# Fitting a nanobody to a DUF6953 family protein

How do you cover a greasy patch while satisfying the charges and backbone groups around it? That is the problem posed by our target, a DUF6953 family protein from Pseudomonadota, whose site mixes hydrophobic side chains with glutamate, aspartate and arginine.

Here is the target: MKATASDAAAWMKNFIESNAILYQEVAVGEIIRQFGDHLSTVNSNGNLAISAAVLKVFNTITGNDVVWVRSERMWRKRQPYDSPGRQQP

And here is our starting nanobody: QVQLQESGGGLVQAGGSLRLSCAASGSIFGIVYMGWYRQAPGKEREQVAGIKRSRFLKYADSVKGRFTISRDNDTVYLQMNSLKPEDTAVYYCAARAFGRGRGGGIAKYWGQGTQVTVSS

Numbering runs sequentially along each chain, without an antibody scheme. The structures are modeled, so read every effect on binding as a prediction rather than a measurement.

At the outset, the binder's CDR3 loop lays Phe98 and Ile106 against the target helix around Gly29. From CDR1, Tyr33 rests on target Val42 and Leu48, while Lys52 and Ser54 of CDR2 hydrogen-bond to target Asp37. Every replacement is made in the nanobody, and each variant is compared with the parent, the best design so far.

## 1. Ser54Arg + Gly99Leu + Lys108Arg

Predicted affinity decreases, so we keep the starting design. There, Ser54 hydrogen-bonds to target Asp37, Lys108 to target Asn47, and Gly99 grazes target Arg33. The variant has no reliable pose, and we cannot tell which larger side chain is responsible.

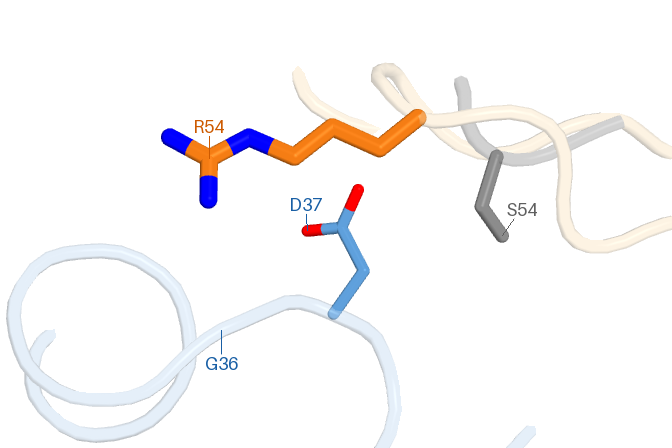
Ser54Arg, with the old side chain gray, the new one orange, and target Gly36 and Asp37 blue. Here and below, any dashes link polar atoms that lie close in one sampled model; the text goes by what most predictions agree on, which may be fewer bonds.

## 2. Phe98Leu

This replacement increases predicted affinity and gives us a new parent. Like the ring before it, leucine lies against target Gly29, Ile32 and Arg33. Elsewhere, Lys52 gains a hydrogen bond to target Ser40 and the Gly99 backbone gains one to target Arg33, while Ser54 loses its backbone bond to target Asp37. Perhaps the smaller side chain lets the loops settle more comfortably.

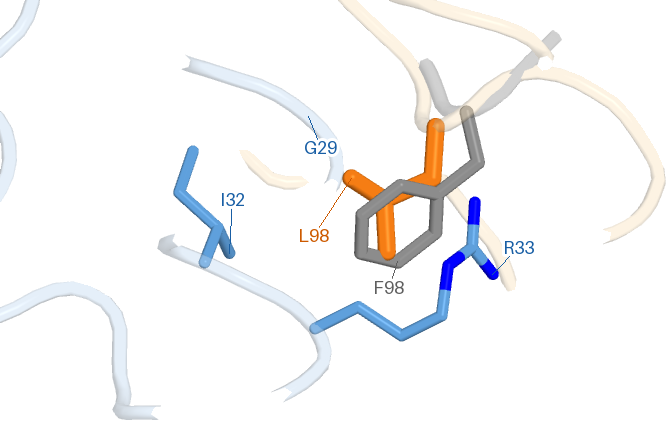
Phe98Leu beside target Gly29, Ile32 and Arg33.

## 3. Tyr33Phe + Leu98Asn + Gly101Arg + Ile106Val

Here predicted affinity decreases sharply, and no convincing pose emerges. Tyr33, Leu98 and Ile106 all supply packing in the parent. Making Leu98 polar and shortening Ile106 could weaken the cover over the target helix, although no replacement is tested alone.

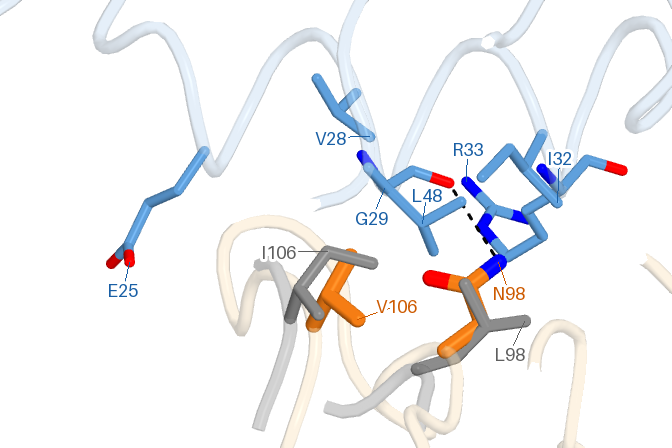
Ile106Val and Leu98Asn with target Glu25, Val28, Gly29, Ile32, Arg33 and Leu48.

## 4. Tyr33Trp

We see a large decrease in predicted affinity. Tyrosine sits against target Val42 and Leu48, whereas with tryptophan the binder cannot be placed with confidence. Being aromatic is apparently not enough, and the wider ring may not fit.

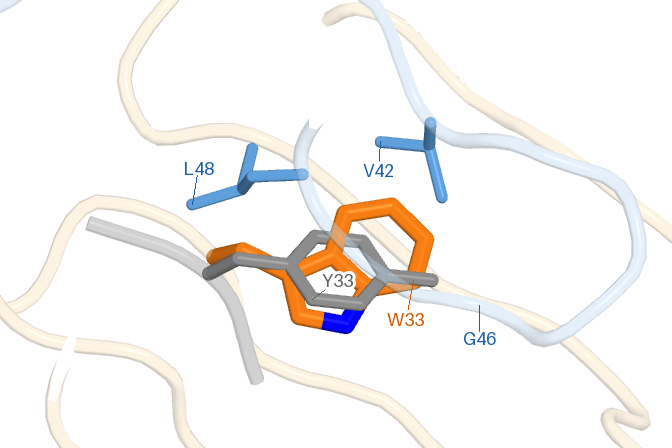
Tyr33Trp near target Val42, Gly46 and Leu48.

## 5. Ile106Met

Predicted affinity decreases steeply. Ile106 nestles among target Val28, Gly29 and Leu48, and its backbone hydrogen-bonds to target Glu25. Methionine is also hydrophobic, yet yields no dependable pose, suggesting that this spot prefers a compact, branched side chain.

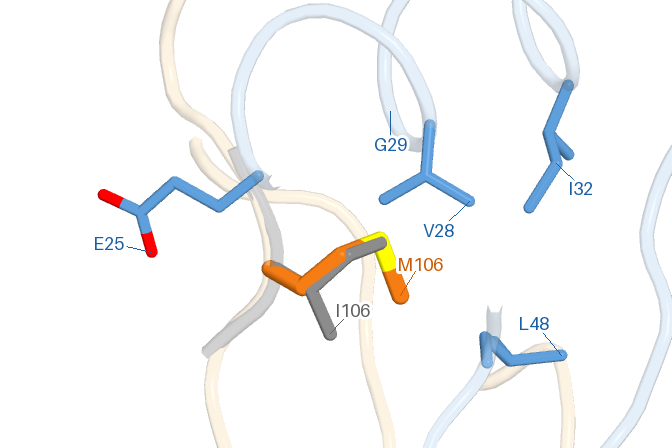
Ile106Met among target Glu25, Val28, Gly29, Ile32 and Leu48.

## 6. Gly104Ser

Predicted affinity is essentially unchanged, and the parent stays. In CDR3, the glycine only brushes target Glu25 and Glu30, and serine similarly brushes Glu30 and Arg33. Added packing by Lys52 on target Asp37 and Arg102 on target Glu30 brings no evident benefit.

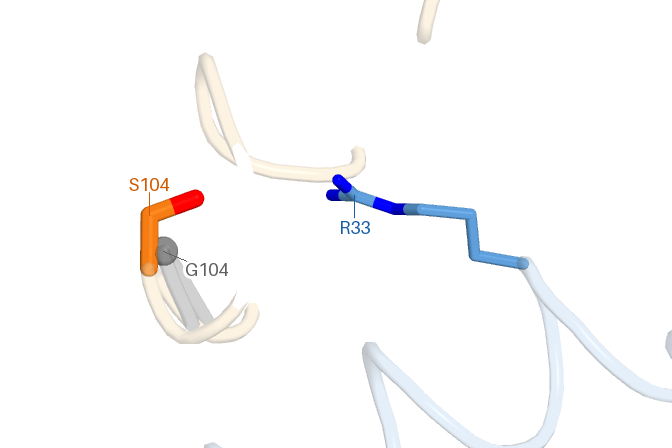
Gly104Ser next to target Arg33.

## 7. Ser54Asn + Gly99Trp + Ile106Trp

Together these greatly decrease predicted affinity. The parent uses these positions to hydrogen-bond to target Asp37 and Arg33 and to fill the space by target Leu48. The variant's placement is uncertain. Crowding by the tryptophans is plausible, but we cannot separate it from the loss of serine.

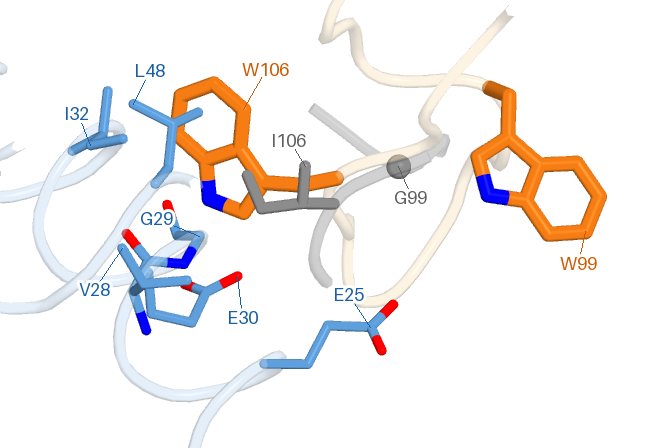
Ile106Trp and Gly99Trp, laid onto the parent's pose, with target Glu25, Val28, Gly29, Glu30, Ile32 and Leu48.

## 8. Gly103Tyr

Predicted affinity increases greatly, and this variant becomes the parent. Glycine offers only a backbone hydrogen bond to target Glu30. Tyrosine keeps that bond and lays its ring against target Phe15, Val26 and Glu30, while Lys52 gains packing on target Asp37 and Thr41.

There are costs: Gly99 and Gly101 lose their backbone bonds to target Arg33, and Lys58 eases off target Val42. Burying more hydrophobic surface probably outweighs them.

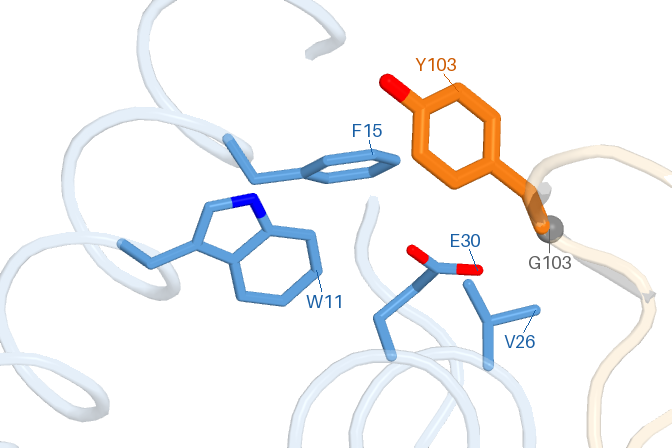
Gly103Tyr with target Trp11, Phe15, Val26 and Glu30.

## 9. Lys58Asn + Arg96Leu + Gly101Arg + Ile106Leu

The combination increases predicted affinity, so we carry all four forward. Asn58 rests on target Val42, which lysine only skims. Leu96 trades arginine's hydrogen bond to target Asn47 for packing, and keeps contact with target Leu48. Arg101 adds a backbone bond to target Arg33, and Gly99 regains its own.

Against that, Leu106 retains only target Leu48 among isoleucine's partners, and Lys52 loses a salt bridge to target Asp37. The credit belongs to the set.

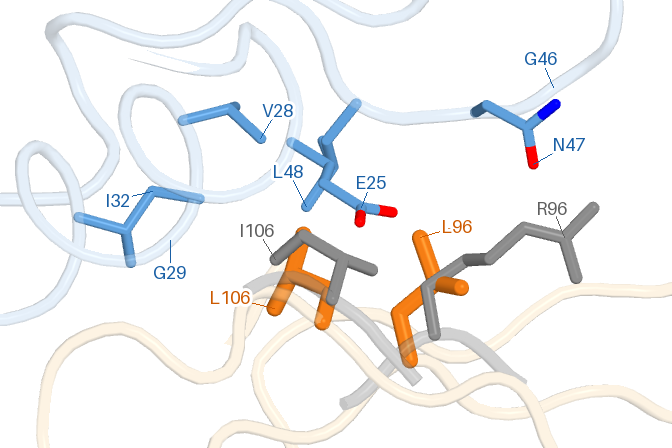
Ile106Leu and Arg96Leu amid target residues including Val28, Gly29, Asn47 and Leu48.

## 10. Tyr33Pro

With proline, predicted affinity decreases sharply. The ring that covers target Val42 and Leu48 is gone, and no trustworthy pose remains. Proline also lacks a backbone NH, so it may disturb the local fold.

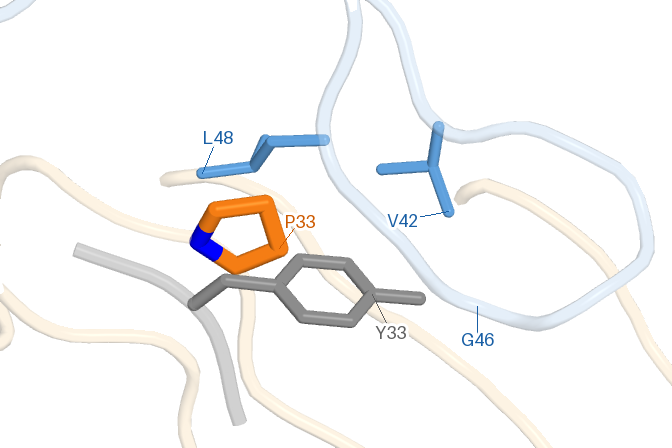
Tyr33Pro facing target Val42, Gly46 and Leu48.

## 11. Tyr33Trp + Leu96Ile + Tyr103Asp + Lys108Pro

The result is a large decrease in predicted affinity, with the pose unresolved. Tyr33Trp has already fared badly alone. In addition, aspartate would replace the Tyr103 ring with a negative charge near target Glu30, and proline cannot reproduce lysine's hydrogen bonding to target Asn47. Any of these might contribute.

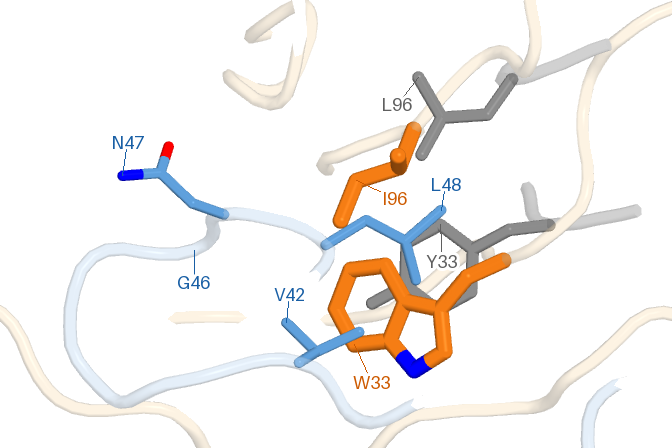
Leu96Ile and Tyr33Trp with target Val42, Gly46, Asn47 and Leu48.

## 12. Val32Tyr + Lys52Thr + Leu98Asp

Predicted affinity decreases greatly. In the parent, Val32 touches target Ile32, Lys52 bonds to the backbone of target Asp37 and Ser40, and Leu98 covers target Gly29 and Arg33. Without a credible pose, we can only suspect excess bulk, lost reach or a buried charge, respectively.

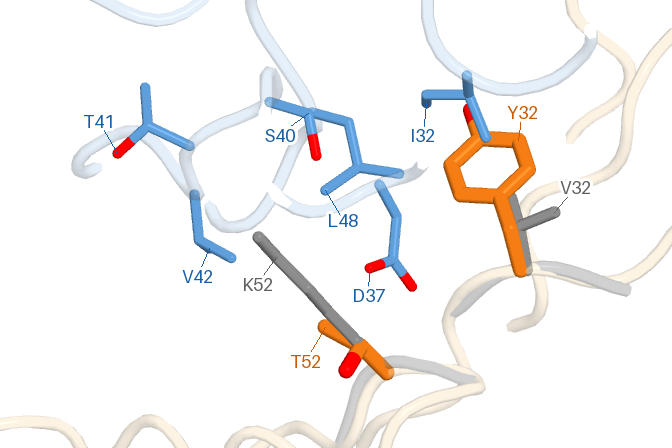
Lys52Thr and Val32Tyr, laid onto the parent's pose, with target Ile32, Asp37, Ser40, Thr41, Val42 and Leu48.

## 13. Lys52Leu

On its own, this replacement steeply decreases predicted affinity. Lysine hydrogen-bonds to the target backbone at Asp37 and Ser40, and to the Ser40 side chain. Leucine's side chain donates no hydrogen bonds, which likely explains why the binder finds no clear placement.

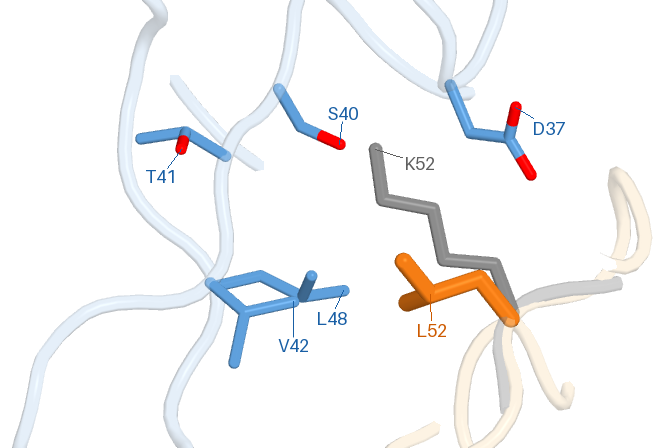
Lys52Leu, laid onto the parent's pose, with target Asp37, Ser40, Thr41, Val42 and Leu48.

## 14. Lys52Tyr + Leu98Tyr + Leu106Ala

Predicted affinity decreases sharply, and the binder docks differently. Position 52 moves from target Asp37 and Ser40 to Ile21. Position 98 leaves target Gly29 and Arg33 to hydrogen-bond with Glu25, and position 106 gives up target Leu48, merely grazing Val26. These new contacts seem poor substitutes.

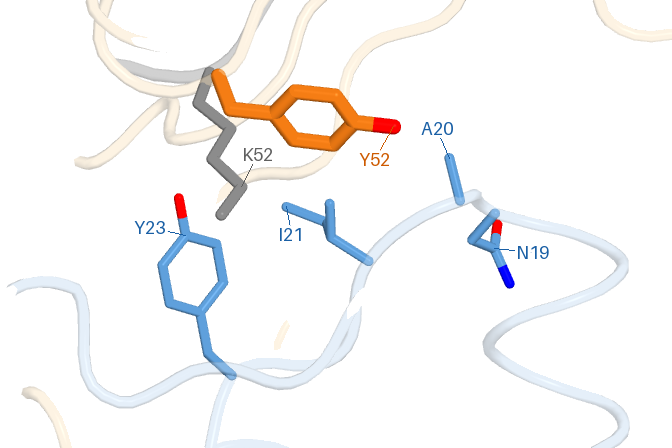
Lys52Tyr, with the parent laid onto the variant's pose, near target Asn19, Ala20, Ile21 and Tyr23.

## 15. Leu98Phe + Arg101Lys + Arg102Leu

A large decrease in predicted affinity follows. Phe98 adds contact with target Ile32, but Lys101 has no lasting contact and Leu102 scarcely reaches target Glu30, where arginine packs. Backbone hydrogen bonds disappear from positions 99 and 101 to target Arg33, and from Tyr103 to target Glu30. Those bonds may matter more than the extra packing.

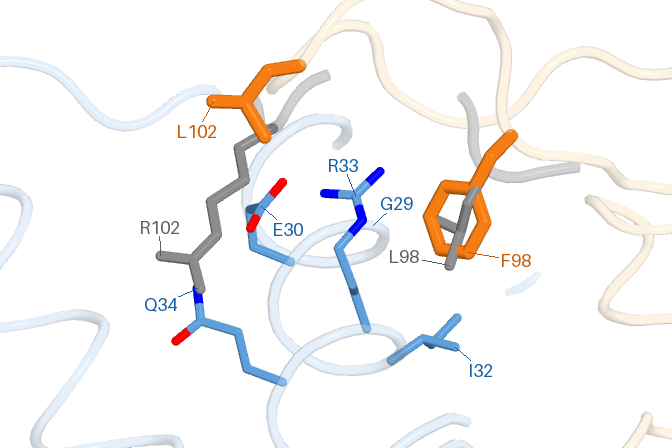
Leu98Phe and Arg102Leu along target Gly29, Glu30, Ile32, Arg33 and Gln34.

## 16. Met34Val + Arg55Gly + Arg102Pro

Predicted affinity increases, and all three replacements enter the parent. Positions 34 in CDR1 and 55 in CDR2 make no persistent target contact before or after. Pro102 exchanges arginine's packing on target Glu30 for a light touch on Glu30 and Arg33. The contacts do not explain the gain, though proline might steady the loop.

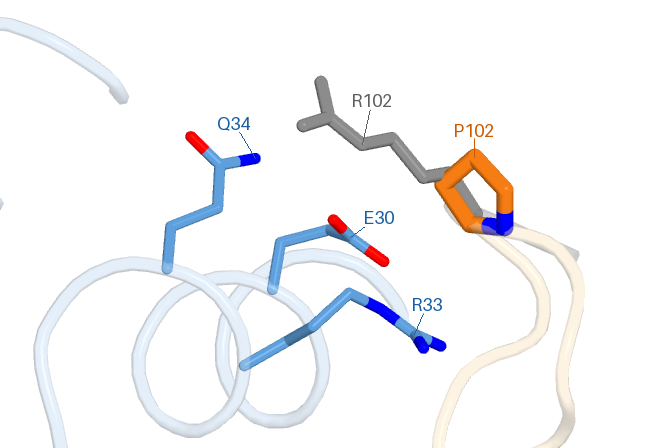
Arg102Pro beside target Glu30, Arg33 and Gln34.

## 17. Gly105Pro

This replacement decreases predicted affinity, so glycine stays. Proline presses on target Glu25, which glycine hardly meets, and Leu106 gains contact with target Gly29. However, Tyr103 loses its packing on target Val26, suggesting that stiffening CDR3 here shifts that ring.

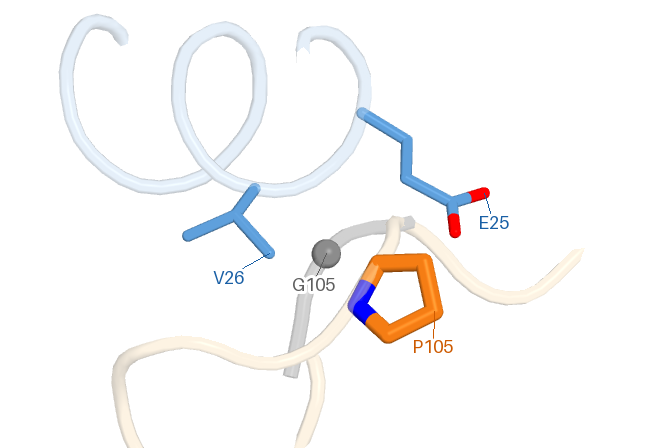
Gly105Pro near target Glu25 and Val26.

## What this target asks of a binder

The best design overall is variant 16, which also carries the replacements from variants 2, 8 and 9. Its predicted affinity is far above the starting design's, and its interface is modeled with confidence.

Its sequence is: QVQLQESGGGLVQAGGSLRLSCAASGSIFGIVYVGWYRQAPGKEREQVAGIKRSGFLNYADSVKGRFTISRDNDTVYLQMNSLKPEDTAVYYCAALALGRRPYGGLAKYWGQGTQVTVSS

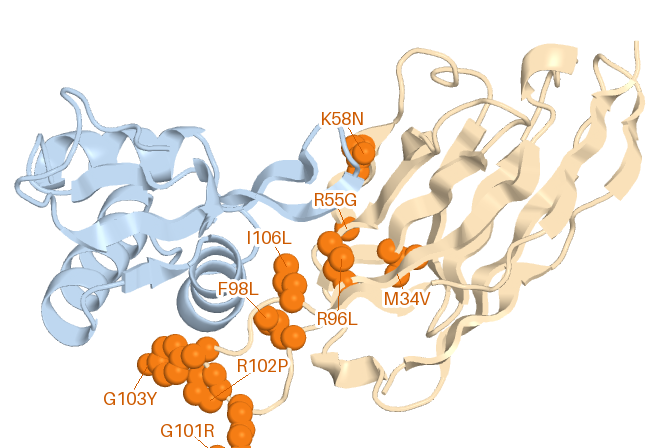
The final complex, with the target pale blue, the binder pale orange, and side chains that differ from the start as orange spheres.

So what do the predictions favor? On the binder, they favor Tyr33 over target Val42 and Leu48, a long hydrogen-bond donor, Lys52, reaching target Asp37 and Ser40, and an aromatic ring, Tyr103, over target Phe15 and Val26. They prefer leucine to phenylalanine at 98, and accommodate branched hydrophobic side chains around target Leu48: leucine at 96, and isoleucine or leucine at 106.

Around this core, the favored design keeps CDR3 backbone bonds to target Glu30 and Arg33. Binder Ser54, Lys108 and framework Tyr37 add hydrogen bonds to target Asp37, Asn47 and Gly46, respectively.

The predictions argue against tryptophan or proline at binder position 33, leucine at 52, proline at 105 and methionine at 106. Small polar residues at 98 and aspartate at 103 are suspect too, though seen only in combinations. Overall, they favor covering the hydrophobic surface with closely fitting side chains while preserving the hydrogen bonds around it.